Biochemist: The target is a colicin E3-like ribonuclease domain-containing protein from Hyphomicrobiales.

Target sequence: MRDGDHGHFPPPPTLKGFPDAVRSRAKTPRDGGGLRTRWVNRGDRTIYEWDYRHGTVEVYDKRGDHKGEADANTGKMIKGRDPTRRIEP

Starting nanobody, numbered sequentially: QWQLVESGGGLVQAGGSLRLSCTASGFTFSNYNMGWYRQTAGNEREWVAFIRTSGTTYYADSVKGRFTISRDNAKNTVYLQMNSLKPEDTAVYYCAARHAKSYYTDSFKLFYWGQGTPVTVSS

This is the structural model for those sequences.
């Protein structure tokens, strides 16, 4: 749930819950400017983008379609798919 | 130039039904994915139901089995049939449109939004 810019969590250097994910070129604009920190799993091309508001990662498939939201440290999915969300892969 | 006009909201008792409609103009409706969102005071809009140009439908867990989204491309209209309404369904309901090939971002400027239609479900 988001209600403006009340929370801000800086991205970690790595995703402990997704050890095969490596930093990749950011592409997705943020509200307020800049681009979202991105990691990509080199094997299956899953995309992870930092959620600055919740301190979690938004998870997308290789086509850029949303799969859910996950805890960056445990890798556990904590919210399901939002079919309205699609990013540039 | 583009327009989305919602209708069908109102006051209904718990357990009742409402049918929302959203009529589009100013863009090629058949190229747009359509959705319904809702918002309560002090909260962000939340996704309720979504229908792709293919006709594939999606629902938030809180409304599955109670709400049905449909579209009529000939009438440029998307519908939300809301059955078994609960007080927690009380919100302003917004119609939203996004081109099927567009990317989503945190910026909502890729969505066309209606003005909203209020729904109140009394206990």
């Amino acid at each position: 749930m988001r209600d403006g810019d009340h929370g801000h969590f800086p991205p970690p250097p790595t995703l402990k819950g997704f050890p095969d994910a490596v930093r990749s070129r950011a592409k997705t604009p943020r509200d307020g400017g800049g681009l979202r920190t991105r990691w990509v799993n080199r094997g299956d091309r899953t995309i992870y983008e930092w959620d600055y508001r919740h301190g979690t990662v938004e998870v997308y498939d290789k086509r850029g379609d949303h799969k859910g939201e996950a805890d960056a440290n445990t890798g556990k999915m904590i919210k399901g798919r939002d079919p309205t969300r699609r990013i540039e892969p | 130039q583009w327009q989305l006009v919602e209708s069908g909201g109102g006051l209904v008792q718990a357990g009742g039904s409402l049918r929302l409609s959203c009529t589009a103009s100013g863009f090629t409706f058949s190229n747009y994915n359509m959705g319904w969102y809702r918002q309560t005071a002090g909260n962000e809009r939340e996704w309720v139901a979504f229908i792709r140009t293919s006709g594939t439908t999606y629902y938030a867990d809180s409304v599955k089995g109670r709400f049905t989204i449909s579209r009529d491309n000939a009438k440029n209209t998307v519908y939300l049939q809301m059955n078994s309404l609960k007080p927690e369904d009380t919100a302003v309901y917004y119609c939203a449109a996004r081109h099927a090939k567009s990317y989503y971002t945190d910026s909502f400027k890729l969505f066309y939004w209606g003005q909203g239609t209020p729904v109140t479900v009394s206990s």

All structures and binding outcomes here are predictions, with no measured affinities behind them.

What does p.Lys101Ser + p.Thr105Ser do in the nanobody's CDR3?

Structural biologist: It comes out ahead in the prediction and becomes the template. The starting nanobody has no reliable placement, whereas now Ser105 makes a backbone hydrogen bond to target Arg85. Ser101 has no lasting contact, and either swap could be responsible.

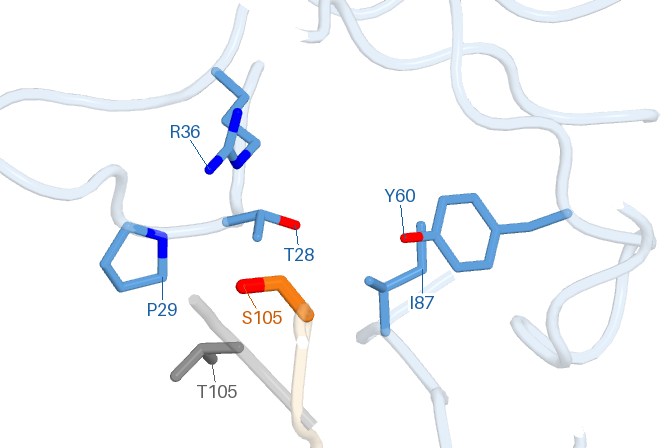
The p.Thr105Ser swap, old side chain gray and new orange, with target Thr28, Arg36 and Tyr60 in blue. In every panel, a dashed line is a polar contact in that particular model; some don't hold up in repeat predictions, and the text doesn't count them.

Biochemist: And p.Asn31Asp + p.Tyr104Thr + p.Ser105Thr?

Structural biologist: It is superior by the score, and all three carry forward. Thr104 gives up tyrosine's packing against target Thr84, Arg85 and Arg86 but keeps the backbone-to-backbone bond with Arg86. Thr105 still bonds to target Arg85. Asp31 in CDR1, like the asparagine, makes no steady contact, so the interface doesn't readily explain the gain.

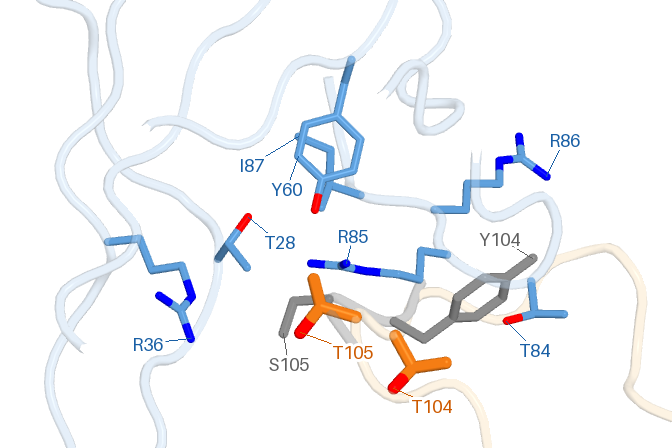
The swaps p.Tyr104Thr + p.Ser105Thr beside target Thr84, Arg85 and Arg86.

Biochemist: What about p.Tyr103Arg in CDR3?

Structural biologist: It falls far behind in the prediction. Tyr103 lies against target Arg86, Ile87 and Glu88. With arginine there is no dependable pose, suggesting this template relies on that packing.

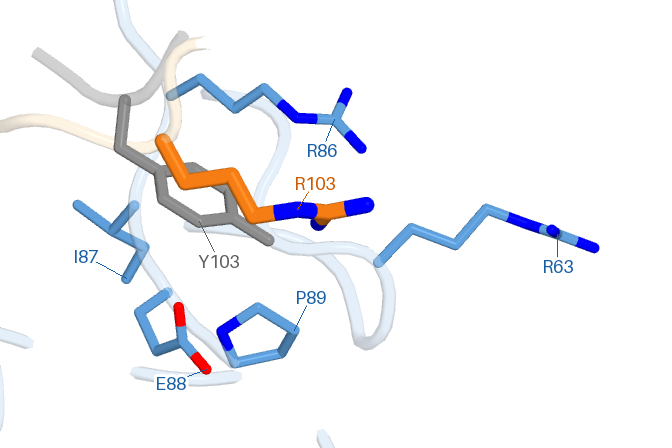
The p.Tyr103Arg swap near target Arg86, Ile87 and Glu88.

Biochemist: How does p.Phe50Arg + p.Arg52Leu + p.Tyr103Phe + p.Ser107Tyr fare?

Structural biologist: It underperforms badly in silico and cannot be placed reliably. In the template's CDR2, Phe50 rests on target Pro83 and Thr84, while Arg52 forms a salt bridge with target Asp65 and bonds to the Pro83 backbone. Leucine can make neither polar interaction, though the two CDR3 swaps may also cost something.

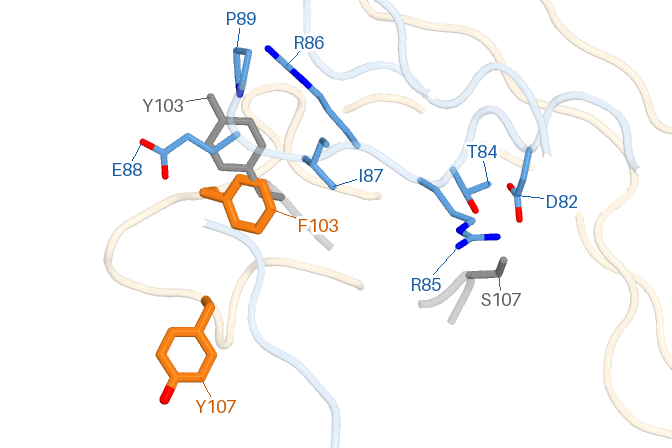
The swaps p.Tyr103Phe + p.Ser107Tyr, overlaid on the template's pose, near target Asp82, Thr84 and Glu88.

Biochemist: And p.Ser102Gly?

Structural biologist: It is far inferior by the score. Ser102 only grazes target Arg86, yet glycine leaves the pose unresolved. Added flexibility may unsettle CDR3.

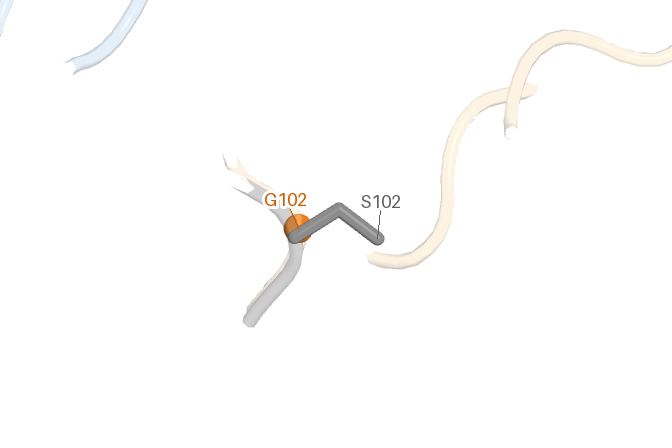
The p.Ser102Gly swap, with no target residue close enough to draw.

Biochemist: What happens with p.Ser101Ala + p.Thr105Gln?

Structural biologist: It comes out far behind in the prediction. Gln105 keeps the backbone bond to target Arg85, reaches target Thr28 and Arg36, and bonds to the target's Pro29 backbone. Binder position 101 stays unengaged. The contacts don't explain the loss, and touching more target is no guarantee of improvement.

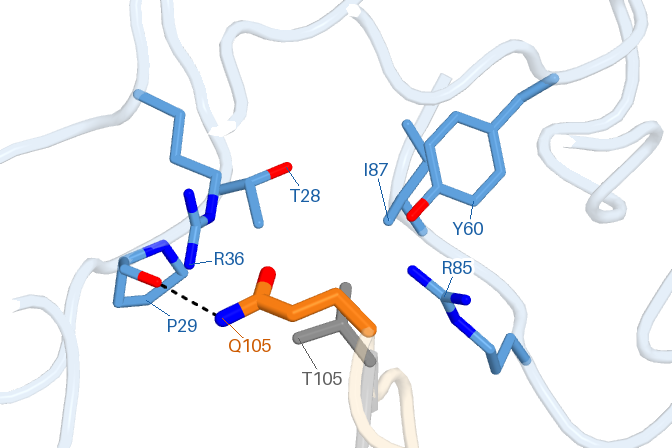
The p.Thr105Gln swap beside target Thr28, Pro29 and Arg36.

Biochemist: And p.Tyr58Leu + p.Ala100Asp + p.Thr104Asn + p.Thr105Gln?

Structural biologist: This variant greatly underperforms in silico, with no trustworthy pose. It removes the CDR2 ring that lies against target Arg81 and Pro83, and alters three CDR3 residues along target Arg85 and Arg86. Their effects can't be separated.

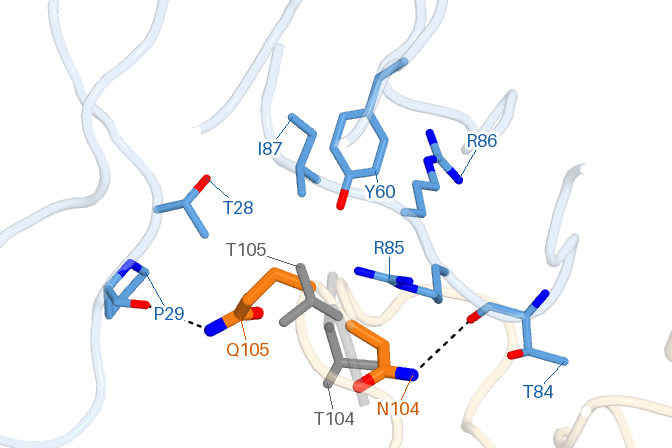
The swaps p.Thr104Asn + p.Thr105Gln near target Thr84, Arg85 and Arg86.

Biochemist: How about p.Tyr58Phe + p.Thr105Ser + p.Leu110Gly?

Structural biologist: It is inferior by the score. Phe58 preserves the packing against target Arg81 and Pro83, but Ser105 loses the backbone bond to target Arg85 and only brushes its surroundings. Binder position 110 has no stable contact either way. The missing bond may contribute.

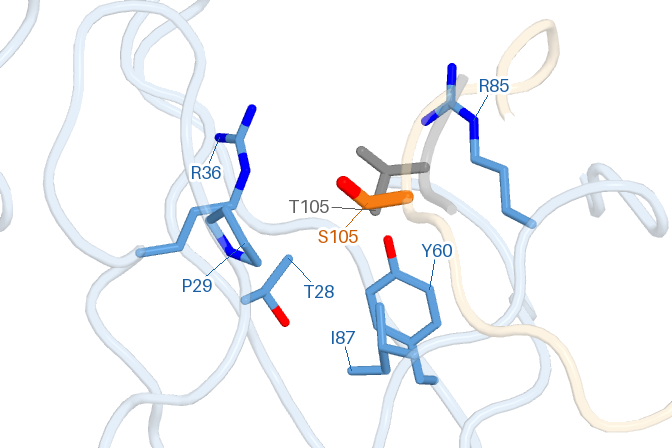
The p.Thr105Ser swap among target Thr28, Tyr60 and Arg85.

Biochemist: What of p.Asn33Asp + p.Thr104Gly + p.Leu110Gly?

Structural biologist: It comes out behind in the prediction. Previously unengaged, CDR1 position 33 gains a salt bridge to target Arg86, and Gly104 keeps its backbone bond there. However, binder Thr105 loses its bond to target Arg85, and binder Arg52 now sits near the similarly positive Arg86. These costs may outweigh the bridge.

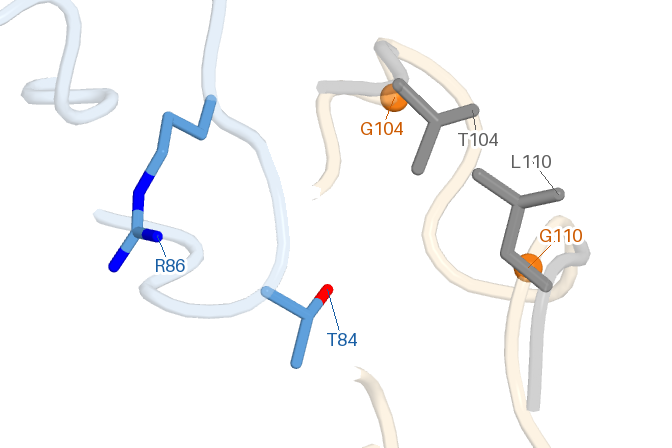
The swaps p.Thr104Gly + p.Leu110Gly with target Thr84 and Arg86.

Biochemist: And p.Phe108Leu in CDR3?

Structural biologist: It outperforms the template in silico and replaces it. Neither side chain consistently touches the target, but binder Tyr103 now also reaches target Pro89. The smaller residue may let the loop settle differently.

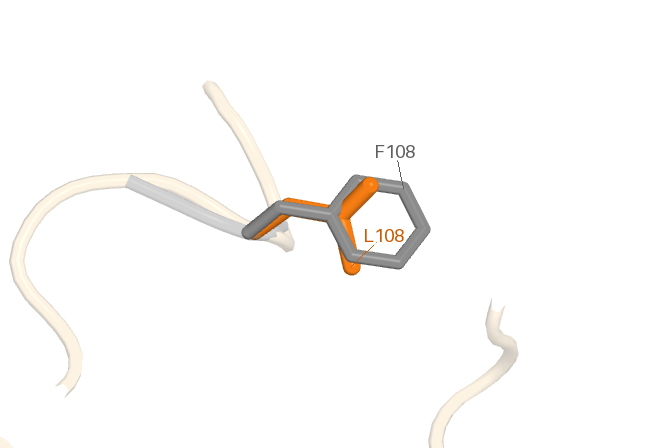
The p.Phe108Leu swap, with no target residue within drawing range.

Biochemist: What does p.Tyr103Arg do on this template?

Structural biologist: Again it is far inferior by the score. The ring spanning target Arg86 through Pro89 is gone and the placement becomes uncertain, so this loop seems to need that packing too.

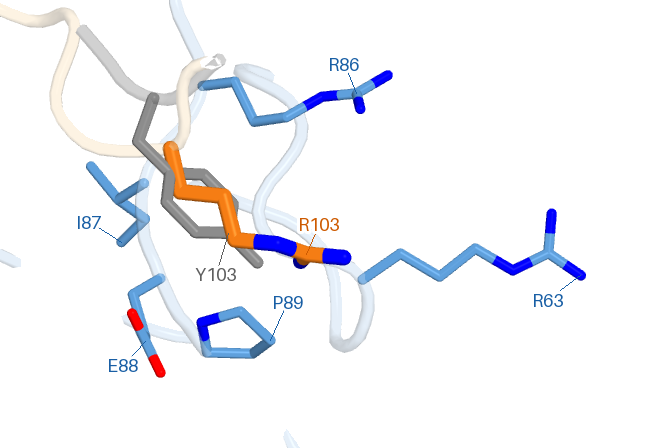
The p.Tyr103Arg swap alongside target Arg63, Glu88 and Pro89.

Biochemist: And p.Tyr103Arg + p.Asp106Ser?

Structural biologist: The pair lands far behind in the prediction, without a reliable pose. Replacing binder Asp106, which only skims target Thr84, doesn't compensate for changing the tyrosine.

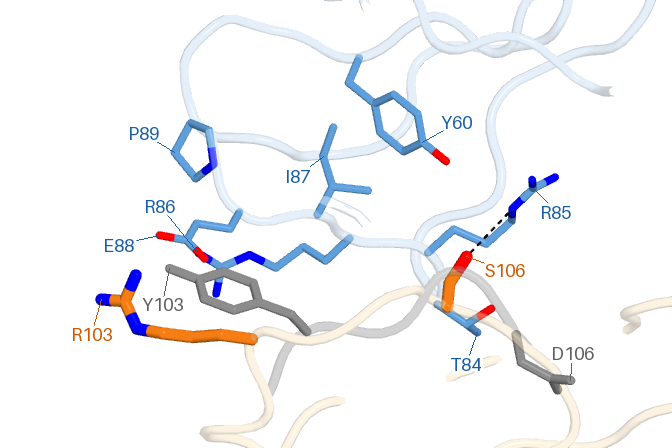
The swaps p.Tyr103Arg + p.Asp106Ser near target Thr84, Arg86 and Glu88.

Biochemist: How does p.Arg52Ile + p.Ser101Gly + p.Ser102Arg + p.Ser107Thr compare?

Structural biologist: It underperforms heavily in silico, and no clear pose emerges. Isoleucine cannot reproduce binder Arg52's bonds to target Asp65 and Pro83. That is a plausible cause, but the three serines, though barely in contact, may help shape CDR3.

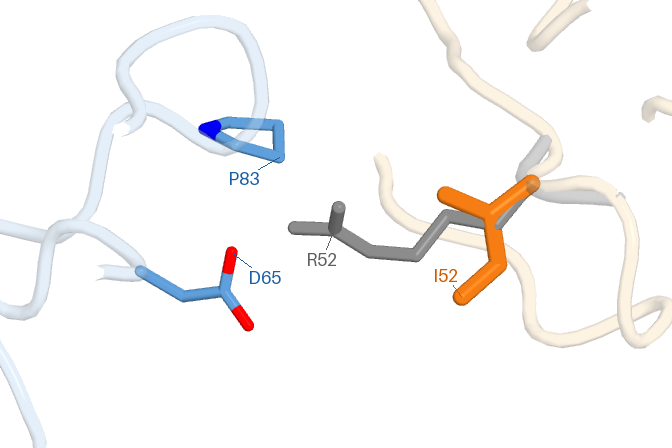
The p.Arg52Ile swap, overlaid on the template's pose, with target Asp65 and Pro83.

Biochemist: What about p.Asp106Ser alone?

Structural biologist: By the score it is far inferior, and the pose is uncertain. Asp106's glancing contact with target Thr84 hardly explains that. Its carboxylate may support the loop or complement this arginine-rich target surface.

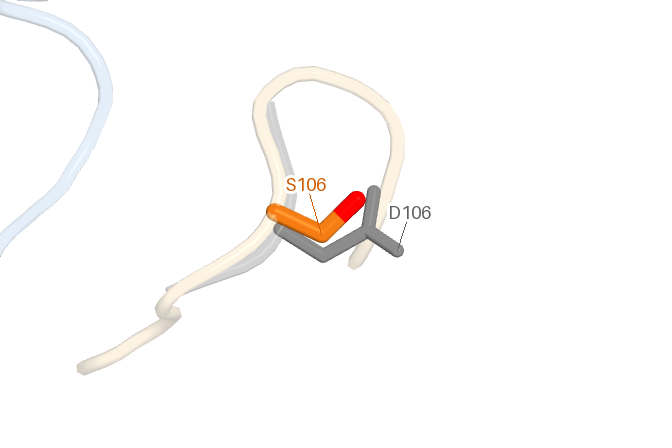
The p.Asp106Ser swap, with no target residue near enough to show.

Biochemist: And p.Ser101Arg + p.Tyr103Phe + p.Thr104Tyr + p.Lys109Ser?

Structural biologist: It comes out far behind in the prediction, lacking a convincing placement. Ser101 lightly touches target Arg86, so arginine there might be repelled. But the binder also loses the hydroxyl at 103, gains bulk at 104 and drops a charge at the unengaged 109.

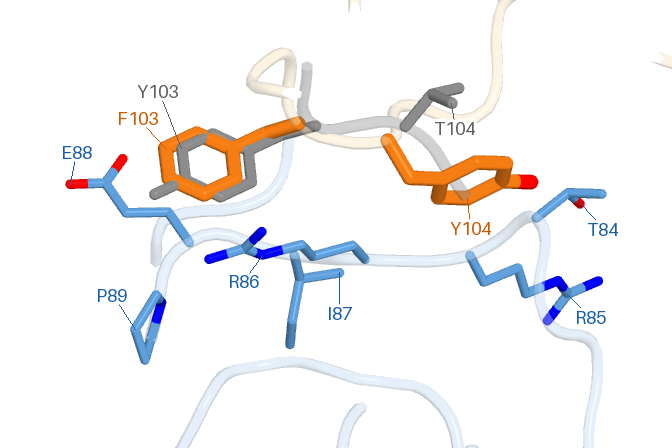
The swaps p.Tyr103Phe + p.Thr104Tyr along target Thr84 through Pro89.

Biochemist: What follows from p.Ser101Lys + p.Thr104Ile + p.Leu110Gly?

Structural biologist: It underperforms sharply in silico, also without a settled pose. Lysine would again bring positive charge near target Arg86. Losing Thr104's hydroxyl or loosening the loop with Gly110 could matter as well.

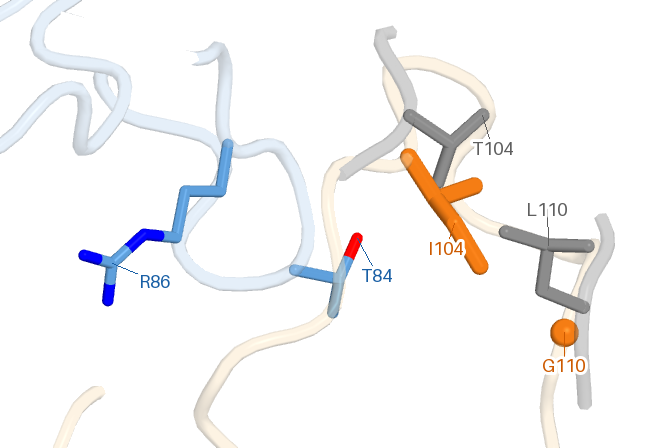
The swaps p.Thr104Ile + p.Leu110Gly with target Thr84 and Arg86.

Biochemist: And p.Ser102Ile + p.Tyr103Arg + p.Thr105Ser + p.Leu110Gly?

Structural biologist: It is superior by the score and becomes the template. Arg103 lies along target Arg86, Ile87 and Glu88 as tyrosine did, adding a salt bridge to Glu88 and hydrogen bonds to the target's Arg63 and Ile87 backbones. Ser105 retains the bond to target Arg85, while Ile102 and Gly110 make no sustained contact.

The gains apparently outweigh several costs. Binder Arg52 and Arg103 both sit near the positive target Arg86, and contact with target Pro89 goes. So do binder Arg98's packing against target Thr84 and binder Ala100's backbone bond to Arg86. Since Arg103 alone falls far behind, its companions probably help position it, though none is isolated.

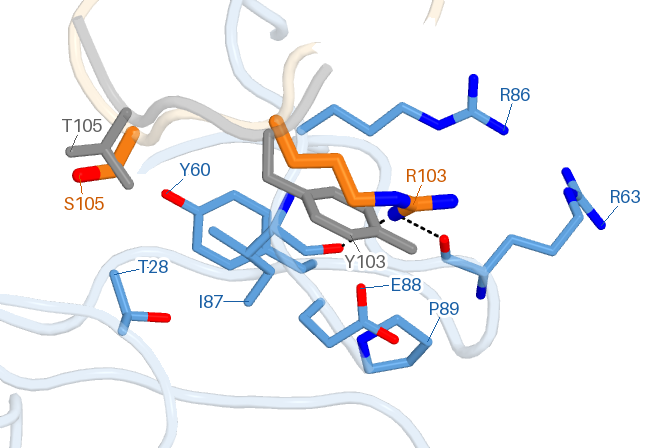
The swaps p.Tyr103Arg + p.Thr105Ser with target Arg63, Ile87 and Glu88.

Biochemist: How about p.Thr104Glu?

Structural biologist: It drops far behind in the prediction. The backbone bond to target Arg86 survives, so the contacts don't explain it. Perhaps a carboxylate is poorly accommodated so near binder Asp106.

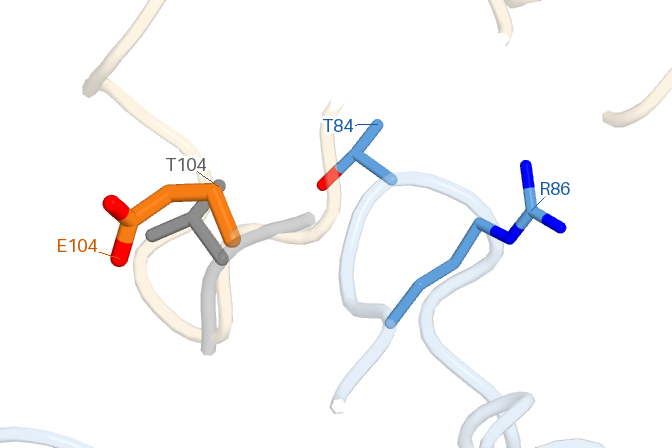
The p.Thr104Glu swap beside target Thr84 and Arg86.

Biochemist: And p.Phe50Met + p.Arg52Lys + p.Arg98Phe?

Structural biologist: It is far inferior by the score and has no credible pose. Methionine lacks the flat ring that meets target Pro83 and Thr84. Lysine keeps the charge but may not span target Asp65 and Pro83, and phenylalanine cannot supply binder Arg98's hydrogen bond to the target's Thr84 backbone. Any of these could contribute.

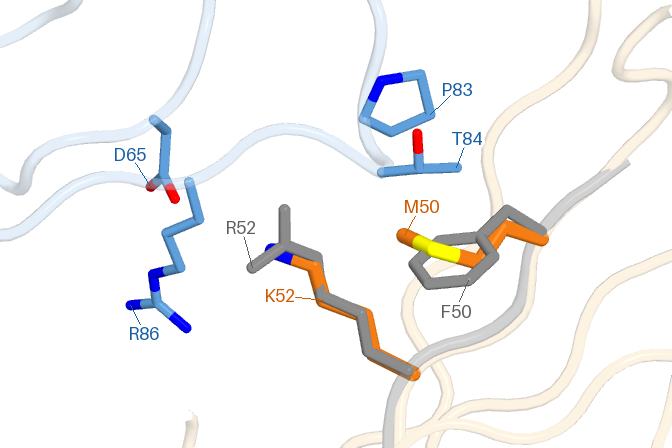
The swaps p.Phe50Met + p.Arg52Lys, overlaid on the template's pose, near target Asp65, Pro83 and Thr84.

Biochemist: Which design is best overall?

Structural biologist: The template carrying p.Asn31Asp + p.Lys101Ser + p.Ser102Ile + p.Tyr103Arg + p.Tyr104Thr + p.Thr105Ser + p.Phe108Leu + p.Leu110Gly. It comes out far ahead of the start in the prediction, with moderate confidence in its interface.

Its sequence: QWQLVESGGGLVQAGGSLRLSCTASGFTFSDYNMGWYRQTAGNEREWVAFIRTSGTTYYADSVKGRFTISRDNAKNTVYLQMNSLKPEDTAVYYCAARHASIRTSDSLKGFYWGQGTPVTVSS

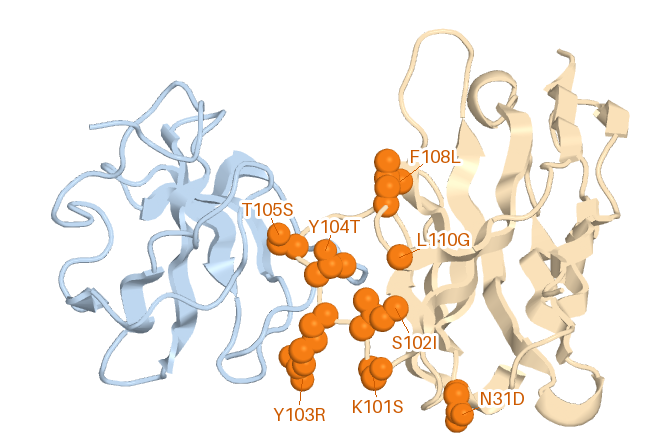
The final complex, target pale blue and binder pale orange, with side chains that differ from the start as orange spheres.

Biochemist: So what does this target want from a binder?

Structural biologist: The predictions favor gripping the target's loop from Arg81 to Glu88. The binder's aromatic Trp47, Phe50, Tyr58 and Phe111 cover the region around target Pro83 and Thr84. Binder Arg52 pairs with target Asp65, and binder Arg98 bonds to the Thr84 backbone. No single swap tests these individually.

In CDR3, positions 104 and 105 hold target Arg86 and Arg85 through the backbone, with small hydroxyl side chains favored: threonine at 104, serine or threonine at 105. Position 103 needs a side chain large enough to lie along the target loop, either tyrosine or, with accompanying loop changes, arginine reaching target Glu88. Asp106 and Leu108 are favored despite little or no contact.

In the templates where they appear, the predictions argue against Gly102, Glu104 and Ser106. Less certainly, because those swaps come in groups, they also disfavor Gln105, positive charge at 101 and replacing Arg52.